Interviewer: The target is a MarR family transcriptional regulator from Spirochaetia: MAFLAGIDVSQKSKKRNTGPQRESGGIHDLEKPRRAQSLSRDRLEYLERMGIFFERDGLPRMAGRIFALILTAPGELVSTSEILSLLHASRGSVSTMTRFLIDRGIIEKTGQRGQRQDYFRIKTDALNSMFAKRLNTVQDFKTMMTEAIHYTEPGSENRRMVEELAGFYEWFERRLPSLWAEWENEKKRRNSQ

The starting design is a 63-residue minibinder: ESRLLRFLKALAKATKNRYHRAQIEFPIVLLARDTGEFSDEQIGRAVFRWLWYDPEDFAGLDR

A model of the two together, with the target as the first chain:
């Protein structure tokens, strides 16, 4: 829910229109190479909306556009050259933004290193990876708050507040895996229907 | 509203780093889920920031 629910479909596209569609023209019909792939109007608009969604919270717009391109790819895989061509992006931007997405465990690079053979796909366990990172952050907060108790004055309001915070994060740490397990059960239920 | 919730809100407001603030804001919307004070959109965006932000996102190269 959180991963895809973070897409704000109520947000209208307020950006200037995307650049023109890239087409090589209709000169070589029997040569419809992958680089001649075009985006439907609706799909292009969706990519732009995702870019704006990222930008609203200070994340790079291009990262959002690349994420959406890969998420909606008909063949699951998207090459570096496809990203460059379809999004009219610079090589530097694509390199930086794909690394941004890889570091978060959202996409992964597949295949061997070779010319124009860098391919990307949505990582199978992306949502689980994102959740696991958040659980680690909660554990760190719990540890910090528990330790802070020792530095507060006994009987003080600060001590009572820190104790309440530590208790909350201890509970939160225990409940997050249960919440994830509920999603895993729901996912199994949906897959068997 | 509870003392814990008021404290978390004050902490989030005082936290300039967007990554750290997102980690505080998620429990805020969770604790306040039954109060109606946050719209579905506000909740969804807090969840998005909680899941998508990393410590390095706002190291001065962003934006």
């Amino acid at each position: 829910m959180a991963f895809l629910a973070g897409i704000d479909v109520s947000q209208k596209s307020k950006k200037r229109n995307t650049g023109p569609q890239r087409e090589s023209g209709g000169i070589h019909d029997l040569e419809k190479p992958r680089r001649a792939q075009s985006l439907s109007r609706d799909r292009l608009e969706y990519l732009e909306r995702m870019g704006i969604f990222f930008e609203r919270d200070g994340l790079p717009r291009m990262a959002g556009r690349i994420f959406a391109l890969i998420l909606t790819a008909p063949g699951e895989l998207v090459s570096t050259s496809e990203i460059l061509s379809l999004l009219h992006a610079s090589r530097g931007s694509v390199s930086t933004m794909t690394r941004f997405l890889i570091d978060r465990g959202i996409i992964e690079k597949t295949g061997q290193r070779g010319q124009r053979q860098d391919y990307f796909r949505i990582k199978t366990d992306a949502l689980n990876s994102m959740f696991a990172k958040r659980l680690n952050t909660v554990q760190d907060f719990k540890t910090m708050m528990t330790e802070a108790i020792h530095y507060t004055e006994p009987g003080s309001e600060n001590r009572r507040m820190v104790e309440e915070l530590a208790g909350f994060y201890e509970w939160f740490e225990r409940r997050l895996p249960s919440l994830w397990a509920e999603w895993e059960n729901e996912k199994k239920r949906r897959n068997s229907q | 509203e509870s003392r814990l919730l008021r404290f978390l809100k004050a902490l989030a407001k005082a936290t300039k780093n967007r990554y750290h603030r997102a980690q505080i804001e998620f429990p805020i919307v969770l604790l306040a889920r039954d109060t109606g004070e946050f719209s579905d959109e506000q909740i969804g965006r807090a969840v998005f920031r909680w899941l998508w932000y990393d410590p390095e996102d706002f190291a001065g190269l962003d934006r």

Where do they meet?

Designer: Binder helices 1 and 2 lie against a hydrophobic target stretch including M161, L165, F168 and F172. Helix 3 and the following loop meet target F53, F54, L59 and M130, alongside charged D57, R104 and R134. Every structure and outcome here is computed, with nothing measured in a lab.

Interviewer: The first round changes the binder's L to I at position 30 and R to L at 45. What happens?

Designer: Predicted affinity decreases. Binder position 30 loses its hold on target F172. L45 still touches target F53, but cannot make arginine's hydrogen bond to that backbone or its salt bridge to target D57.

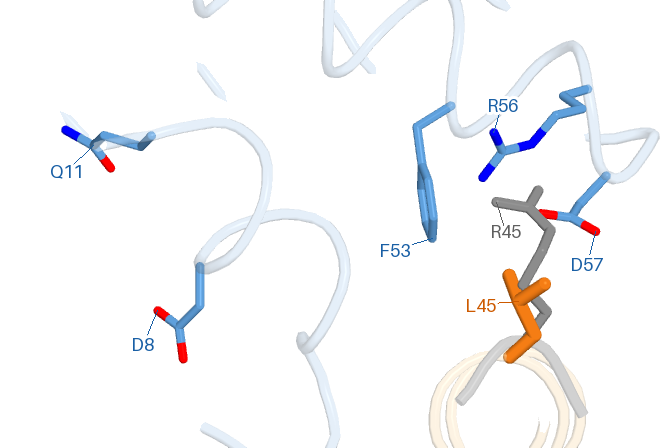
R to L at position 45 near target F53, R56 and D57, with the old side chain gray, the new orange and target residues blue. Dashes in these pictures mark polar contacts in a single prediction; the text follows the consensus of the predictions, so the two can differ.

Interviewer: What about L to V at 31, L to E at 51 and W to V at 52?

Designer: Predicted binding is far weaker, and no reliable complex emerges. The originals cover target F168, M130 and a pocket around F54, F67 and I106. Smaller or charged replacements probably suit these greasy surfaces poorly.

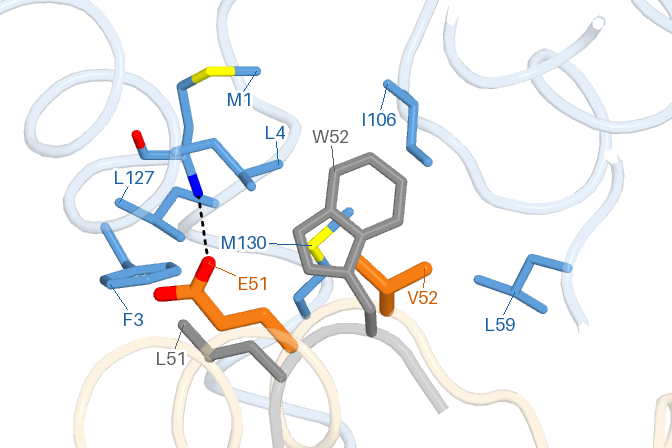
W to V at 52 and L to E at 51, near target L59, I106 and M130.

Interviewer: And L to K at 4, R to W at 45, Y to H at 53?

Designer: Predicted affinity decreases sharply, leaving the binder's placement uncertain. Lysine brings charge where leucine meets target L165 and F168, tryptophan cannot salt-bridge, and histidine offers less surface to target L59. Any could contribute.

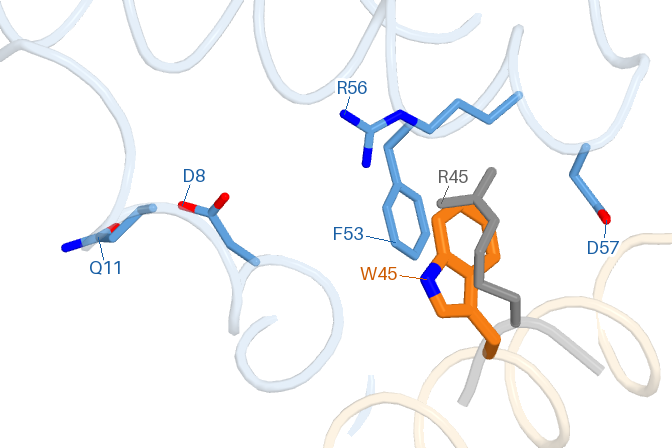
R to W at 45, near target F53, R56 and D57.

Interviewer: Next, F to L at 48 and Y to R at 53?

Designer: Much weaker predicted binding, with no dependable arrangement. Both original rings rest against target D57 and L59, and binder F48 also reaches target F53 and F54, so lost aromatic packing is a plausible cause.

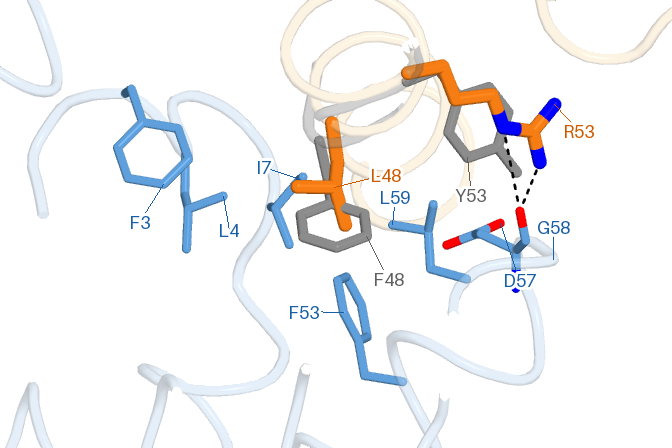
F to L at 48 and Y to R at 53, near target F53, D57 and L59.

Interviewer: F to W at 26, E to Y at 41 and D to F at 57?

Designer: Predicted affinity decreases. Binder W26 adds contact with target L179, and binder F57 finds target P60 and F100. But salt bridges from positions 41 and 57 to target R56 and R104 disappear, the first becoming a hydrogen bond. The added packing apparently does not compensate.

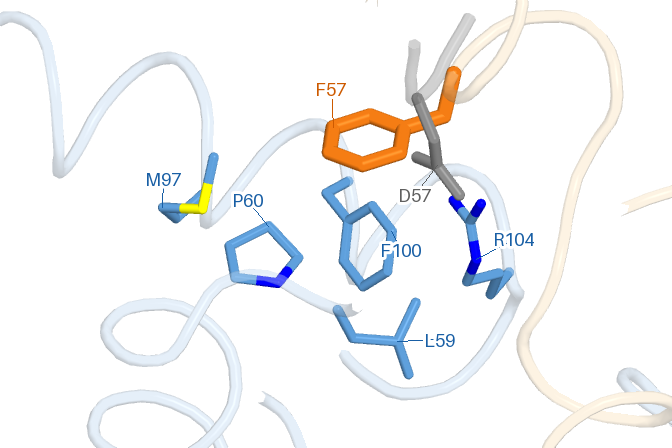
D to F at 57, near target P60, F100 and R104.

Interviewer: How about F to V at 7 and Y to R at 19?

Designer: Predicted binding is weaker. The smaller valine still touches target M161 and L165, while arginine loses tyrosine's hydrogen bond to target T137. Either could be responsible.

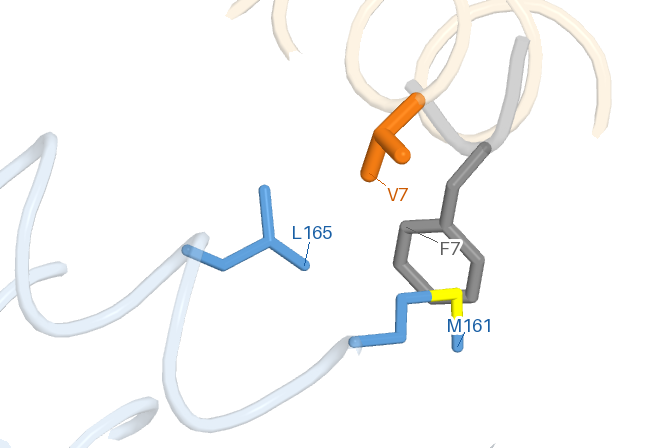
F to V at 7, near target M161 and L165.

Interviewer: V to A at 47, F to R at 48 and D to A at 54?

Designer: A large decrease in predicted affinity, without a credible docking. Binder V47 has no lasting contact to lose. Arginine, though, puts charge in a largely hydrophobic spot, and alanine cannot keep aspartate's salt bridges to target K133 and R134.

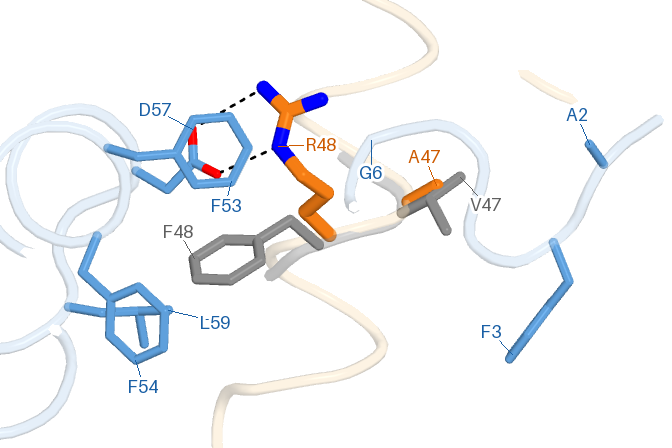
F to R at 48 and V to A at 47, near target F3, F53 and F54.

Interviewer: What do Q to R at 23 and D to E at 54 do?

Designer: Predicted affinity increases, and both substitutions enter the best design so far. Binder E54 keeps both salt bridges with a longer side chain, and binder Y53 gains a backbone hydrogen bond to target R134. Yet binder R23 gives up glutamine's packing on target T137 and F141 and nears the like-charged R134, so the contacts do not clearly explain the gain.

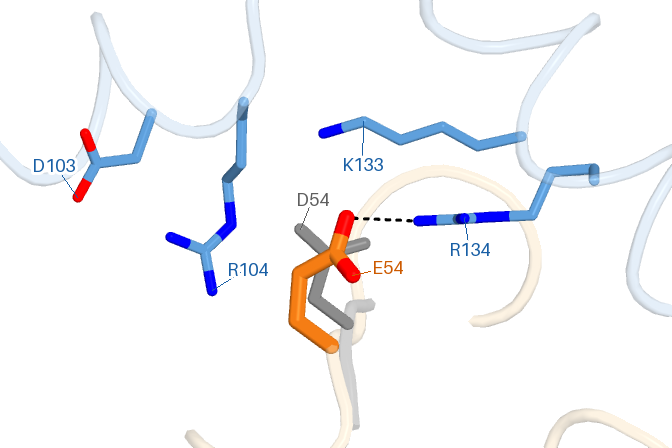
D to E at 54, near target R104, K133 and R134.

Interviewer: On that design, Y to F at 19, P to Y at 27 and L to Q at 51?

Designer: Predicted binding is much weaker, and the binder shifts. Position 19 only grazes target T137 either way. The bulky Y27 trades target F168 for F172, while Q51 sets a polar group against target M130. Either might disturb the fit.

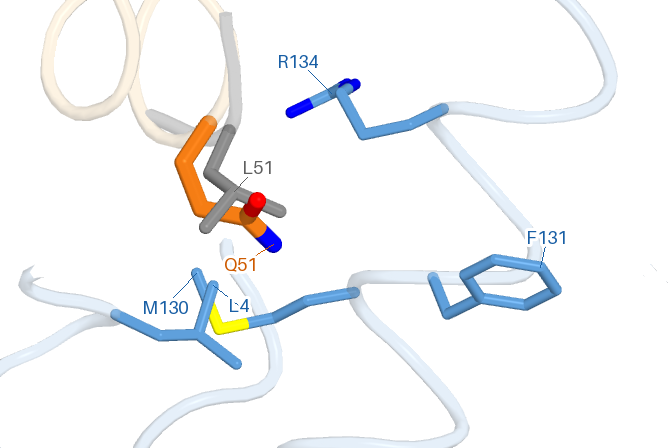
L to Q at 51, near target L4, M130 and R134.

Interviewer: R to I at 3, W to V at 52 and D to S at 57?

Designer: Predicted affinity decreases steeply, and no trustworthy complex forms. The replacements cannot salt-bridge to target E157 and R104, and valine is probably too small for tryptophan's pocket. Both rounds with V52 fare badly, though neither isolates it.

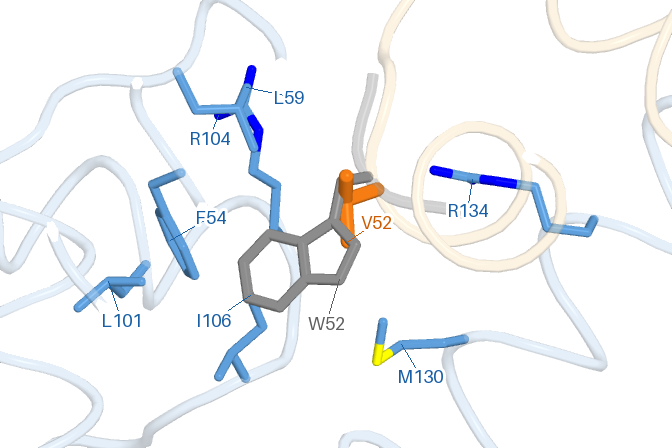
W to V at 52, near target F54, I106 and M130.

Interviewer: R to Q at 3 with D to Y at 57?

Designer: Weaker predicted binding. Binder Q3 loses the salt bridge to target E157. Binder Y57 gains packing on target P60 and F100 and a hydrogen bond to the G58 backbone, but sacrifices the pairing with R104, as phenylalanine does.

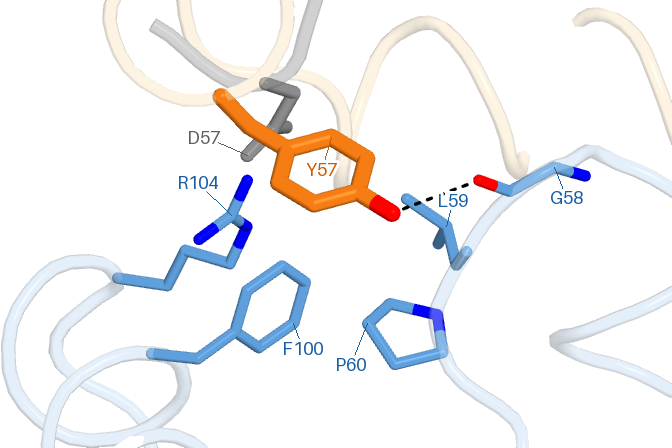
D to Y at 57, near target G58, P60, F100 and R104.

Interviewer: F to N at 26 and E to Q at 54?

Designer: Predicted affinity decreases. Asparagine hardly reaches target F172, which the ring covers. Glutamine keeps glutamate's shape and its contact with target R104, but without the charge it loses the salt bridges to K133 and R134.

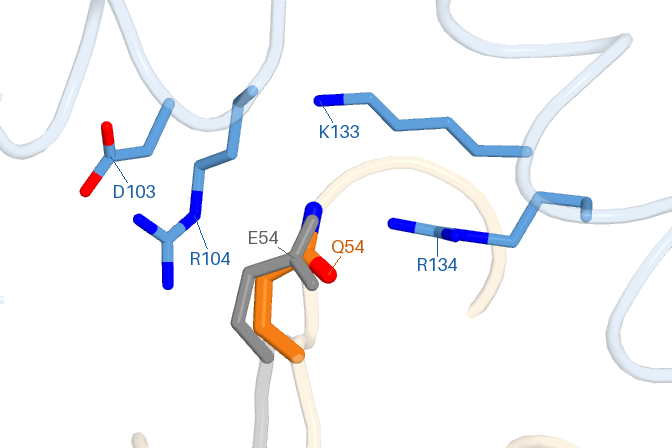
E to Q at 54, near target R104, K133 and R134.

Interviewer: H to R at 20, I to F at 24 and G to D at 60?

Designer: Predicted binding is stronger, so all three are kept. Binder F24 reaches target F141, where isoleucine makes no lasting contact. That aromatic pairing is the likeliest reason, although positions 20 and 60, neither steadily touching the target, could help indirectly.

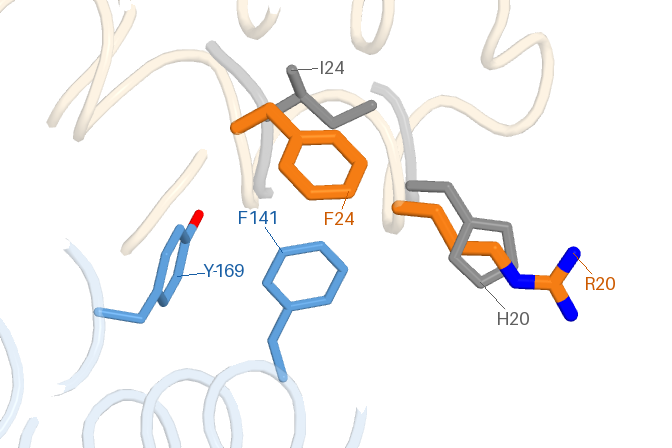
I to F at 24 and H to R at 20, near target F141 and Y169.

Interviewer: Then F to Y at 7 and I to V at 28?

Designer: Predicted affinity increases, making this the best design so far. Binder Y7 stays on target M161 and adds a hydrogen bond to E157, which may suit this boundary between greasy and charged surface. It leaves target L165, which binder L11 now touches. Position 28 makes no regular contact before or after.

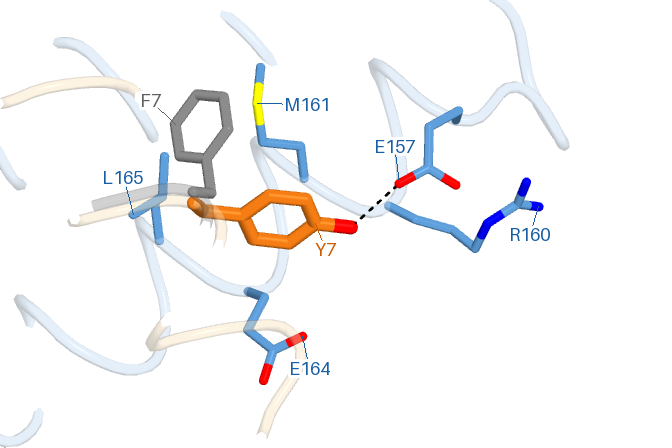
F to Y at 7, near target E157, M161, E164 and L165.

Interviewer: L to Y at 8 and R to H at 18?

Designer: Far weaker predicted binding, with no settled placement. Binder L8 nestles against target L165 and Y169, where tyrosine may be too bulky. Binder R18 only brushes target D57 and G58, but its role cannot be excluded.

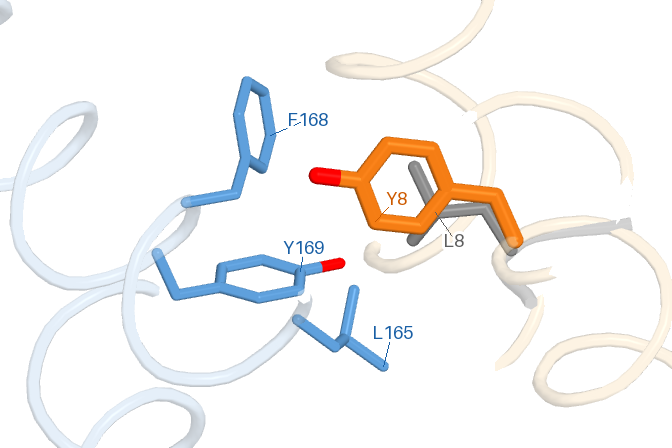
L to Y at 8, near target L165, F168 and Y169.

Interviewer: F to S at 48 and R to Q at 49?

Designer: Predicted affinity decreases greatly, and the binder moves. Serine hydrogen-bonds to target D57 but abandons the ring's packing on target F53, F54 and L59. Glutamine loses arginine's salt bridge to that same aspartate.

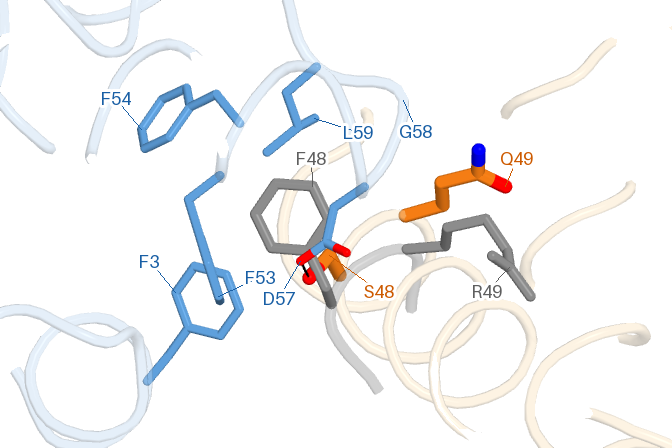
F to S at 48 and R to Q at 49, near target F53, F54, D57 and L59.

Interviewer: F to W at 24, L to I at 31 and F to N at 58?

Designer: Predicted binding is much weaker. Binder W24 and I31 keep their predecessors' partners, target F141 and F168, and position 58 loses only a faint touch on target D57. The salt bridge from binder E41 to target R56 also goes, but the contacts hardly explain so large a drop.

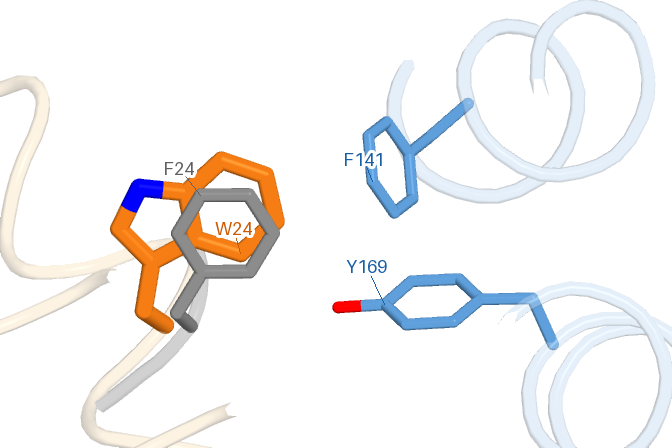
F to W at 24, near target F141 and Y169.

Interviewer: Which design comes out best overall?

Designer: The one from round 14, carrying Y7, R20, R23, F24, V28, E54 and D60. Its predicted binding is far stronger than the starting design's, and its interface is modelled with confidence. Its sequence is: ESRLLRYLKALAKATKNRYRRARFEFPVVLLARDTGEFSDEQIGRAVFRWLWYEPEDFADLDR

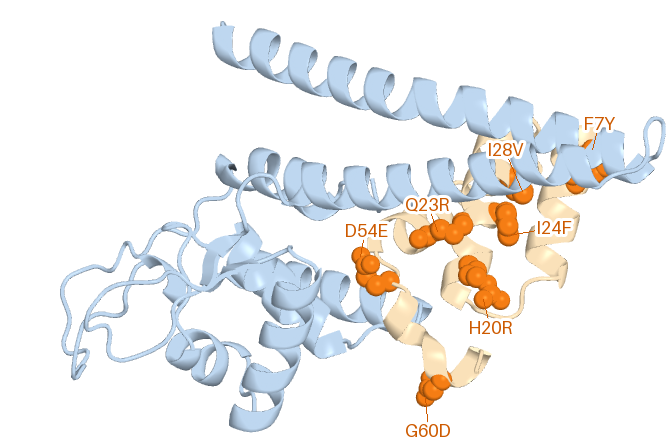
The final complex, with the target pale blue, the binder pale orange and side chains that differ from the start as orange spheres.

Interviewer: What does this target want from a binder?

Designer: The predictions favor aromatic binder residues F48, W52 and Y53 against the target surface around F54 and L59, with L51 on target M130. Along the other hydrophobic stretch, they favor leucines at 4, 8, 30 and 31, with F24 against target F141, F26 against F172 and Y7 reaching E157.

Around that packing, they favor complementary charges: binder R3 with target E157, binder R45 and R49 with target D57, and acids at binder 41, 54 and 57 with target R56, K133/R134 and R104, respectively. They disfavor shrinking the central aromatics, adding charge to greasy patches and trading salt bridges for bulk. Since every round combines substitutions, each preference remains an inference.